Mutations at the interface between a nanobody and 5-formyltetrahydrofolate cyclo-ligase

A glutamate on a helix of the target, 5-formyltetrahydrofolate cyclo-ligase from Myxococcia, stood out in the site: three side chains of the starting nanobody (VHH) made polar bonds to it. All structures and outcomes were computed rather than measured, with each effect taken from a comparison of predicted interfaces.

Target sequence: MRRLAKLALRKQLRAIRATLPQSARDARSVEIVRRLLELDELTHATTVLAFASIGNEVLLGPLIEGMWAAGKRVALPRIVDDDLELRLVDARTELVEGAFSVPEPPADAKLVRPEEVQLVLVPALAVDPRGYRIGYGGGYYDRLLPRLEHACACVVAYDFQLVSEVPQLPFDVPVDLVVTDRRVLRTK

Starting binder sequence: QLQLQESGPGLVKPSETLSLTCTVSGGSINNLLYAWGWIRQPPGKGLEWIGHIYVIGFALYNPSLENRVTISVDTSKNQFSLKLSSVTAADTAVYYCARLRSFLSTKYSDRIDYRGQGTLVTVSS

Residues are numbered sequentially along each chain, without an antibody scheme. The glutamate, target Glu65, formed hydrogen bonds with binder His52 and Tyr54 in CDR2 and a salt bridge with Arg111 in CDR3. Binder Phe58 and Leu60 lay along the same helix, while Leu32 and Leu33 in CDR1 rested on target Val30.

Step 1 changed binder isoleucine 56 to tryptophan, and the predicted effect on affinity was strongly detrimental. Ile56, in CDR2, had only grazed target Leu37, yet with tryptophan the binder could not be placed reliably. The large ring may have lacked room, although the contacts did not establish a cause.

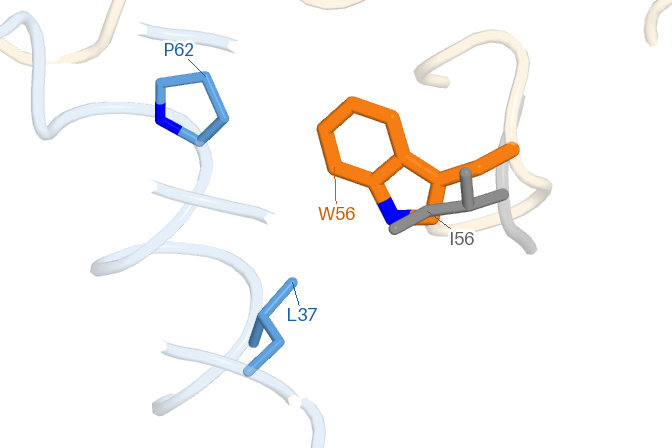
Isoleucine 56 to tryptophan, with the old side chain in gray, the new one in orange, and target Leu37 and Pro62 in blue. Each close-up shows one of several predicted models, with close polar atoms joined by dashes; the description keeps to bonds found in a majority of the models.

With arginine 111 mutated to tyrosine in step 2, the binder was predicted to fall far short of the running best. Arg111 had paired with target Glu65, and the variant yielded no dependable model of the complex. Neutral tyrosine cannot form that salt bridge, which suggested that the positive charge mattered.

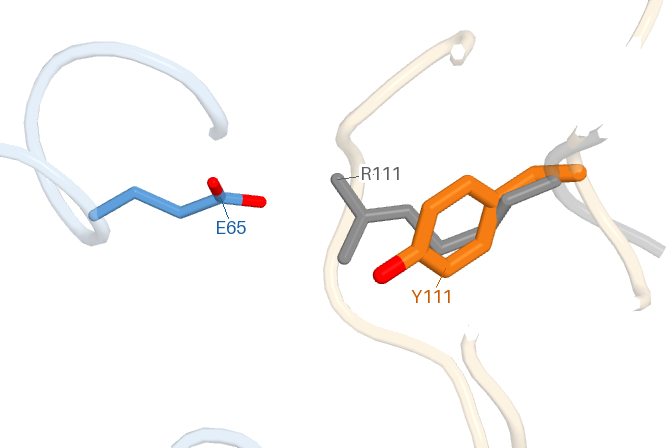
Arginine 111 to tyrosine, shown with target Glu65.

For serine 102 to aspartate in step 3, the modelled interface was likely worse than that of the running best. Ser102, in CDR3, had sat against target Gly61 and Pro62, whereas aspartate only brushed Leu59 and Gly61. Nearby, binder Phe103 gained contact with target Gly61, Ile64 and Trp68, and binder Leu104 left Trp68. A carboxylate probably suited this uncharged spot near Glu65 less well than a small hydroxyl.

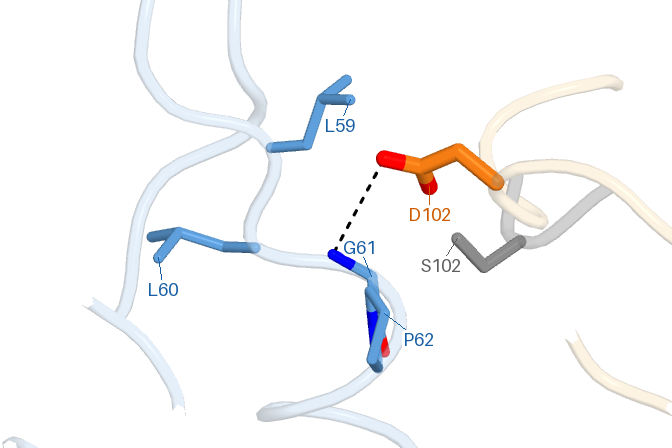
Serine 102 to aspartate, beside target Leu59, Leu60, Gly61 and Pro62.

In step 4, tyrosine 54 to valine had a detrimental effect on predicted affinity. Tyr54 had covered target Pro62 and Glu65 and hydrogen-bonded to the latter. Valine, short and without a hydroxyl, still touched Glu65 but lost both the bond and the proline contact, which plausibly explained the decline. Binder Phe58 also lost contact with Glu65.

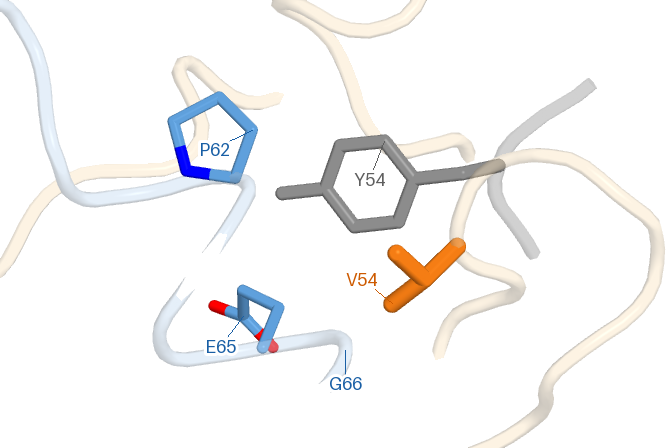
Tyrosine 54 to valine, with target Pro62, Glu65 and Gly66.

With serine 105 mutated to aspartate in step 5, the binder was predicted to outperform the running best, until then still the starting design. Ser105, in CDR3, had touched target Leu95, while aspartate had no stable partner. However, binder Phe103 now lay against target Glu65 and Trp68 and made a backbone hydrogen bond to Glu65. Binder Asn62 lost its hydrogen bond to target Arg92, and binder Leu104 lost contact with Trp68. The benefit therefore seemed indirect, perhaps arising from a reshaped loop. Asp105 was carried forward.

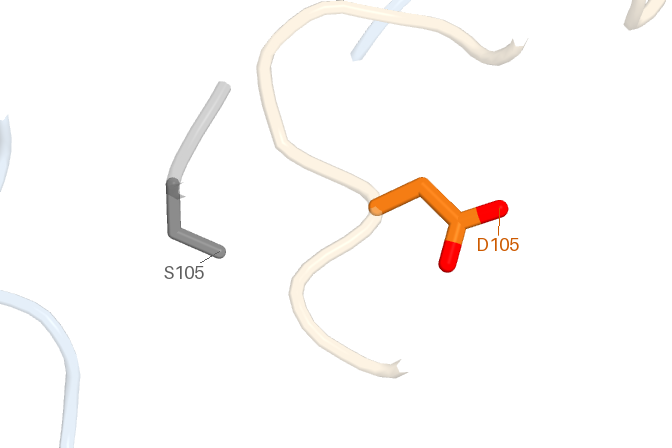
Serine 105 to aspartate, with the old binder laid onto the new pose and no target residue near enough to draw.

Step 6 combined leucine 32 to glutamine with tyrosine 54 to valine, and the computed interface was likely far worse than that of the running best. Gln32 kept the contact with target Val30, while Val54 again gave up Pro62 and the hydrogen bond to Glu65. Valine had been unfavorable alone and probably contributed, but the share due to glutamine was not isolated.

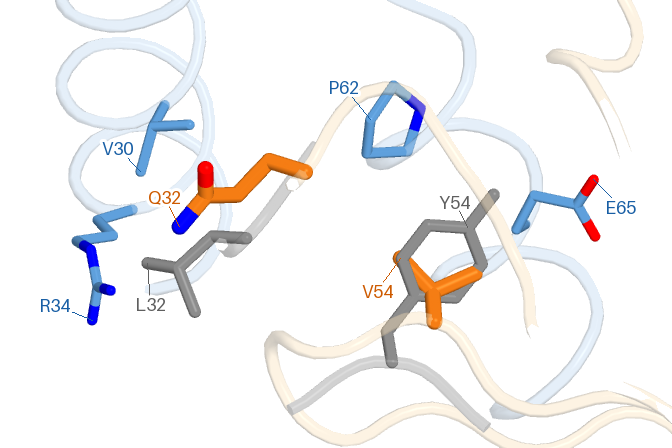
Leucine 32 to glutamine and tyrosine 54 to valine, with target Val30, Arg34, Pro62 and Glu65.

Step 7 paired tyrosine 54 to leucine with leucine 60 to phenylalanine, and the expected effect on affinity was strongly detrimental. Leu54 scarcely reached target Pro62 and Glu65 and offered no hydrogen bond, whereas Phe60 retained the contacts with Glu65, Trp68 and Ala69. Binder Phe58 and Phe103 no longer rested on Glu65, although Leu33 gained target Leu59. The contacts pointed toward position 54, without excluding a cost from the larger ring at 60.

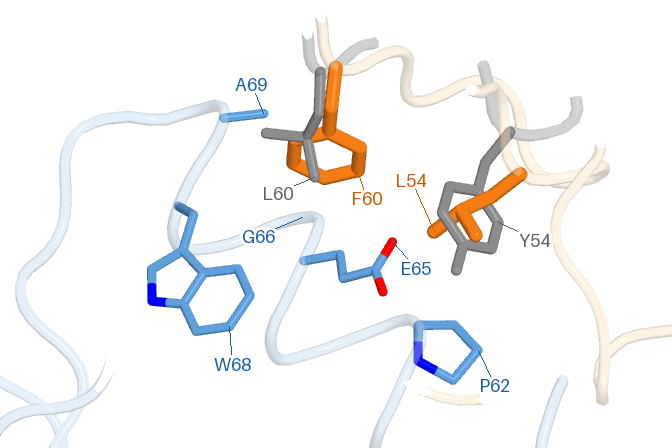
Tyrosine 54 to leucine and leucine 60 to phenylalanine, with target Pro62, Glu65, Trp68 and Ala69.

With phenylalanine 58 to asparagine and leucine 60 to lysine in step 8, the binder was predicted to underperform the running best by a wide margin. Phe58 had spanned target Glu65, Gly66 and Ala69, of which asparagine kept only Ala69. Lys60 left Trp68 and Ala69 for Ala91 and a salt bridge with Glu65. The binder shifted: its Leu33 moved from target Val30 to Leu59 and Pro62, its Tyr34 bonded to target Asp26, and its His52 and Tyr54 lost their bonds to Glu65. The new charge pair apparently could not repay the lost hydrogen bonds and nonpolar contact.

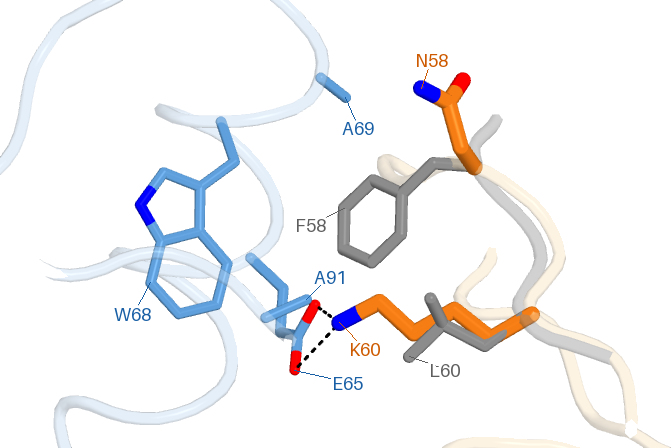
Phenylalanine 58 to asparagine and leucine 60 to lysine near target Glu65, Trp68, Ala69 and Ala91, with the old binder laid onto the new pose.

In step 9, leucine 104 to glycine was beneficial for predicted affinity. In the running best, this CDR3 leucine had lain against target Ala52, Gly61 and Ile64, and glycine made no lasting contact. The contacts did not explain the gain, though glycine may have relieved crowding or eased a turn beside binder Phe103. Gly104 was retained alongside Asp105.

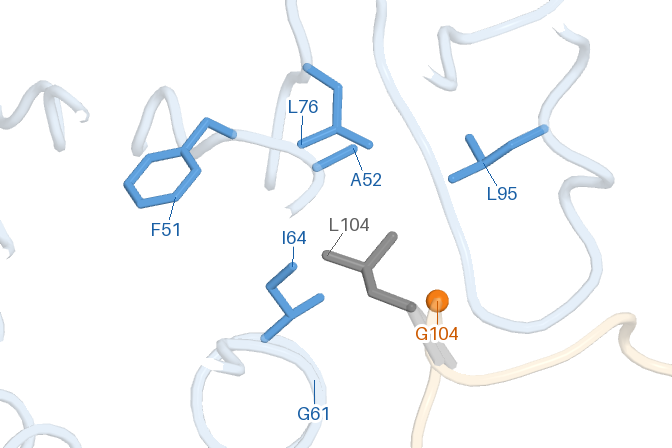
Leucine 104 to glycine, with target Phe51, Ala52, Gly61, Ile64, Leu76 and Leu95.

For phenylalanine 58 to aspartate with serine 109 to glycine in step 10, the modelled interface was likely much poorer than that of the running best. Asp58 kept only a marginal contact with target Ala69, and binder Tyr54 lost its bond to Glu65. In CDR3, Gly109 gave up a faint contact with target Glu94. Replacing an aromatic ring with a negative charge near Glu65 was the more plausible cause, but neither mutation was tested alone.

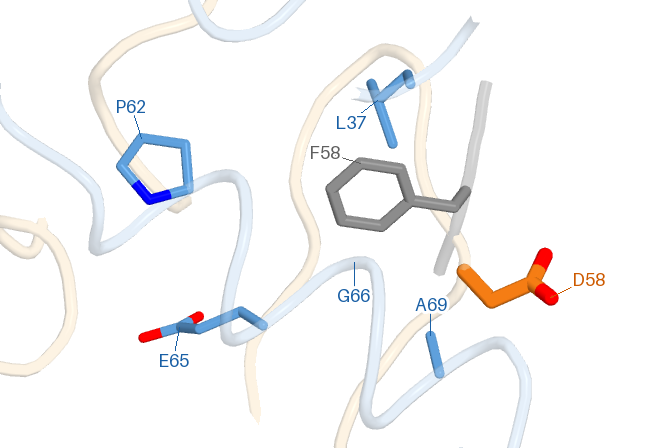
Phenylalanine 58 to aspartate, with target Leu37, Pro62, Glu65, Gly66 and Ala69.

Step 11 changed tyrosine 54 to arginine, with a strongly detrimental effect on computed affinity. Arginine still touched target Pro62, but exchanged the packing and hydrogen bond at Glu65 for a salt bridge. Together with the valine and leucine variants, this suggested that the position needed a flat ring bearing a hydroxyl. Another positive charge may have added little where binder Arg111 already engaged the glutamate.

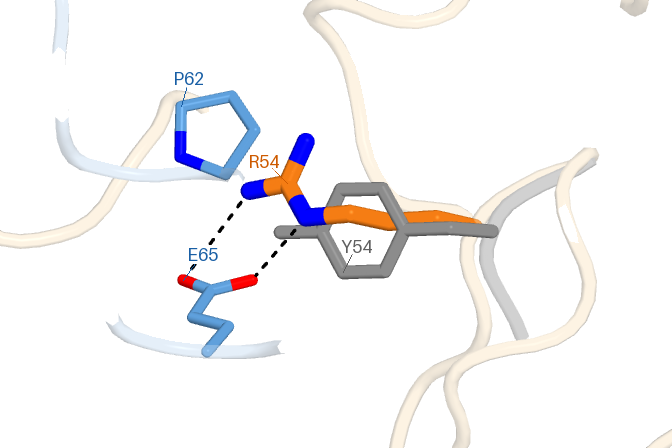
Tyrosine 54 to arginine, beside target Pro62 and Glu65.

With phenylalanine 103 mutated to valine in step 12, the binder was predicted to trail far behind the running best. Phe103 had contacted target Ile64, Glu65, Trp68, Val89 and Leu95. Valine kept the first three and the backbone hydrogen bond, and added Gly61, but did not reach Val89 or Leu95. This largely hydrophobic patch appeared to require the reach of the ring.

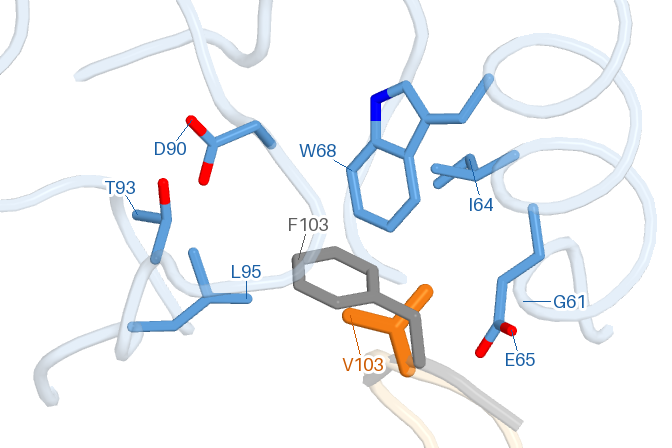
Phenylalanine 103 to valine, among target residues including Gly61, Ile64, Glu65, Trp68 and Leu95.

For leucine 60 to alanine in step 13, the computed interface was likely far worse than that of the running best. Binder Leu60 had covered target Glu65, Trp68 and Ala69, and alanine held none of them consistently. Binder Phe58 also traded Glu65 for target Leu37. A methyl group was probably too small to cover this face of the helix.

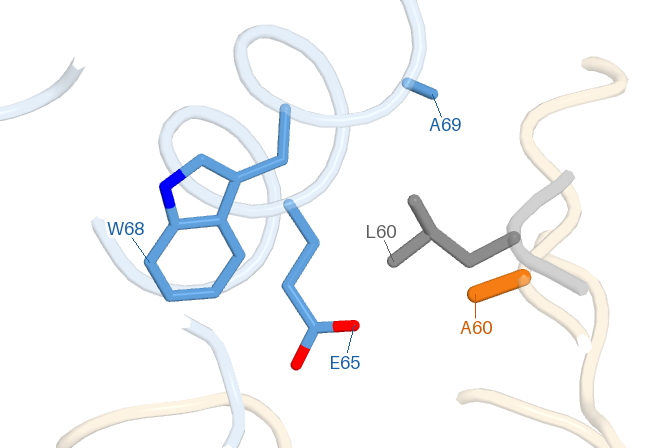
Leucine 60 to alanine, with target Glu65, Trp68 and Ala69.

In step 14, leucine 60 to arginine was strongly detrimental to expected affinity. Of the three target contacts, arginine preserved only Trp68, and binder Phe103 lost its backbone bond to Glu65. Length alone thus seemed unable to replace the branched, nonpolar shape of leucine.

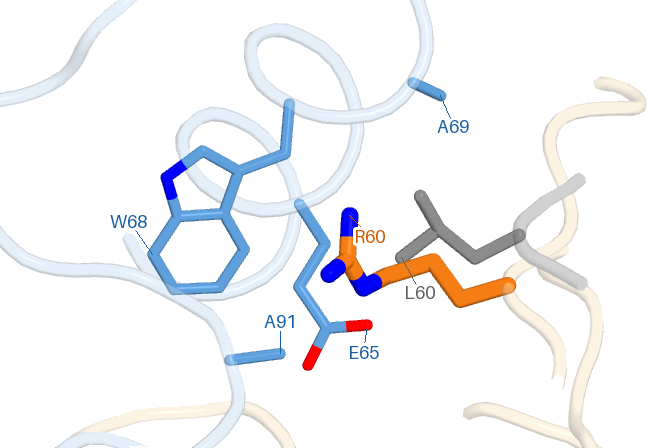
Leucine 60 to arginine, with target Glu65, Trp68, Ala69 and Ala91.

With leucine 32 to glycine and tyrosine 108 to leucine in step 15, the binder was predicted to outperform the running best. Leu32 had rested on target Val30, while glycine only skimmed Val30 and Pro62. In CDR3, Tyr108 had touched target Ala91 and Arg92; leucine instead lay against Arg92 and Glu94 and made a backbone hydrogen bond to Glu94. Binder Phe103 also gained target Thr93. The smaller side chain at 108 may have let CDR3 settle against this target loop, but neither mutation could be credited separately. Both were carried forward.

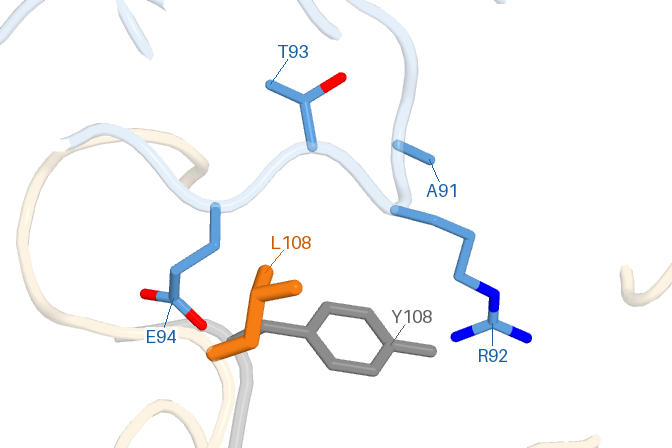
Tyrosine 108 to leucine, with target Ala91, Arg92, Thr93 and Glu94.

For serine 102 to aspartate with glycine 104 to glutamate in step 16, the modelled interface was likely far worse than that of the running best. Ser102 had contacted target Gly61 and Pro62, and Gly104 had lightly touched Leu95, but the variant had no reliable binding arrangement. Asp102 had already been unfavorable alone, and two added acids near target Glu65 and the hydrophobic patch may have compounded the cost.

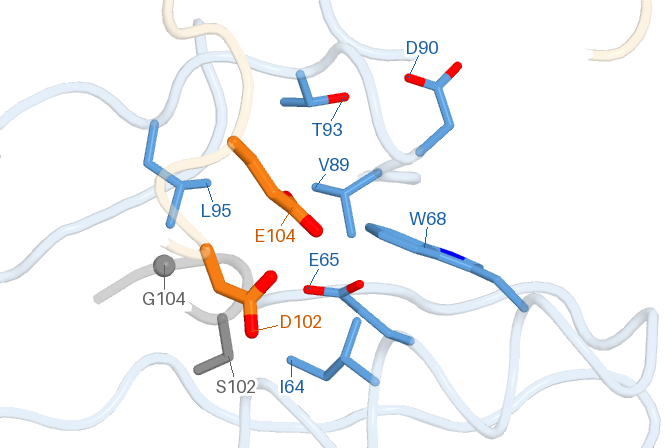
Serine 102 to aspartate and glycine 104 to glutamate, laid onto the earlier design's pose, with target residues including Ile64, Glu65, Trp68 and Leu95.

Step 17 combined leucine 60 to isoleucine with serine 102 to asparagine, and the predicted effect on affinity was strongly detrimental. Binder Leu60 had met target Glu65, Trp68 and Ala69, and Ser102 had met Gly61 and Pro62; the variant's placement was too uncertain to assign new contacts. Isoleucine branches closer to the backbone and asparagine is bulkier than serine, so either or both could have disturbed a close fit.

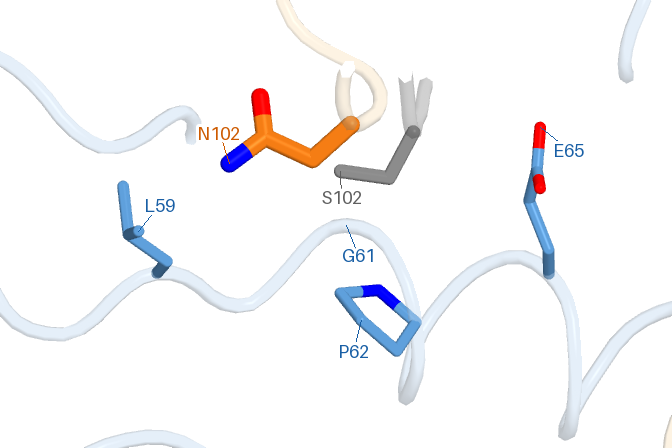
Serine 102 to asparagine, with target Leu59, Gly61, Pro62 and Glu65.

The best design overall came from step 15 and carried leucine 32 to glycine, leucine 104 to glycine, serine 105 to aspartate and tyrosine 108 to leucine. It was predicted to be far better than the start, and its interface was modelled with confidence.

Final binder sequence: QLQLQESGPGLVKPSETLSLTCTVSGGSINNGLYAWGWIRQPPGKGLEWIGHIYVIGFALYNPSLENRVTISVDTSKNQFSLKLSSVTAADTAVYYCARLRSFGDTKLSDRIDYRGQGTLVTVSS

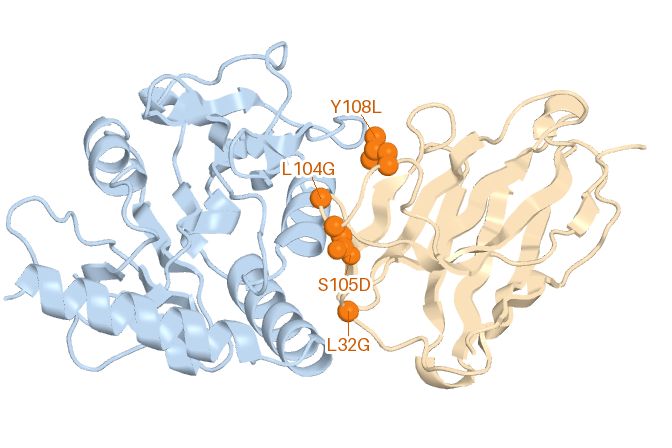
The final complex, with the target in pale blue, the binder in pale orange and the side chains that differ from the start as orange spheres.

Overall, the predictions favored a binder that surrounded target Glu65 with hydrogen bonds from His52, Tyr54 and the backbone at 103, plus a salt bridge from Arg111. Around this center they favored nonpolar cover from the binder: an aromatic ring at 58 and leucine at 60 along the helix, and phenylalanine at 103 reaching target Ile64, Trp68, Val89 and Leu95. Binder Leu33, never varied, covered target Asp26, Val30, Leu59 and Pro62. Small, neutral serine was preferred at 102, as were glycine at 104 and aspartate at 105 despite their lack of steady contacts, while Gly32 and Leu108 were supported only as a pair. The predictions disfavored shrinking binder positions 54, 60 or 103, placing tryptophan at 56, or removing the charge at 111. Variants with an acid at 58, 102 or 104 or a base at 54 or 60 also fared poorly, some only tested in pairs, and even a new salt bridge to target Glu65 did not make up for the contacts lost with it.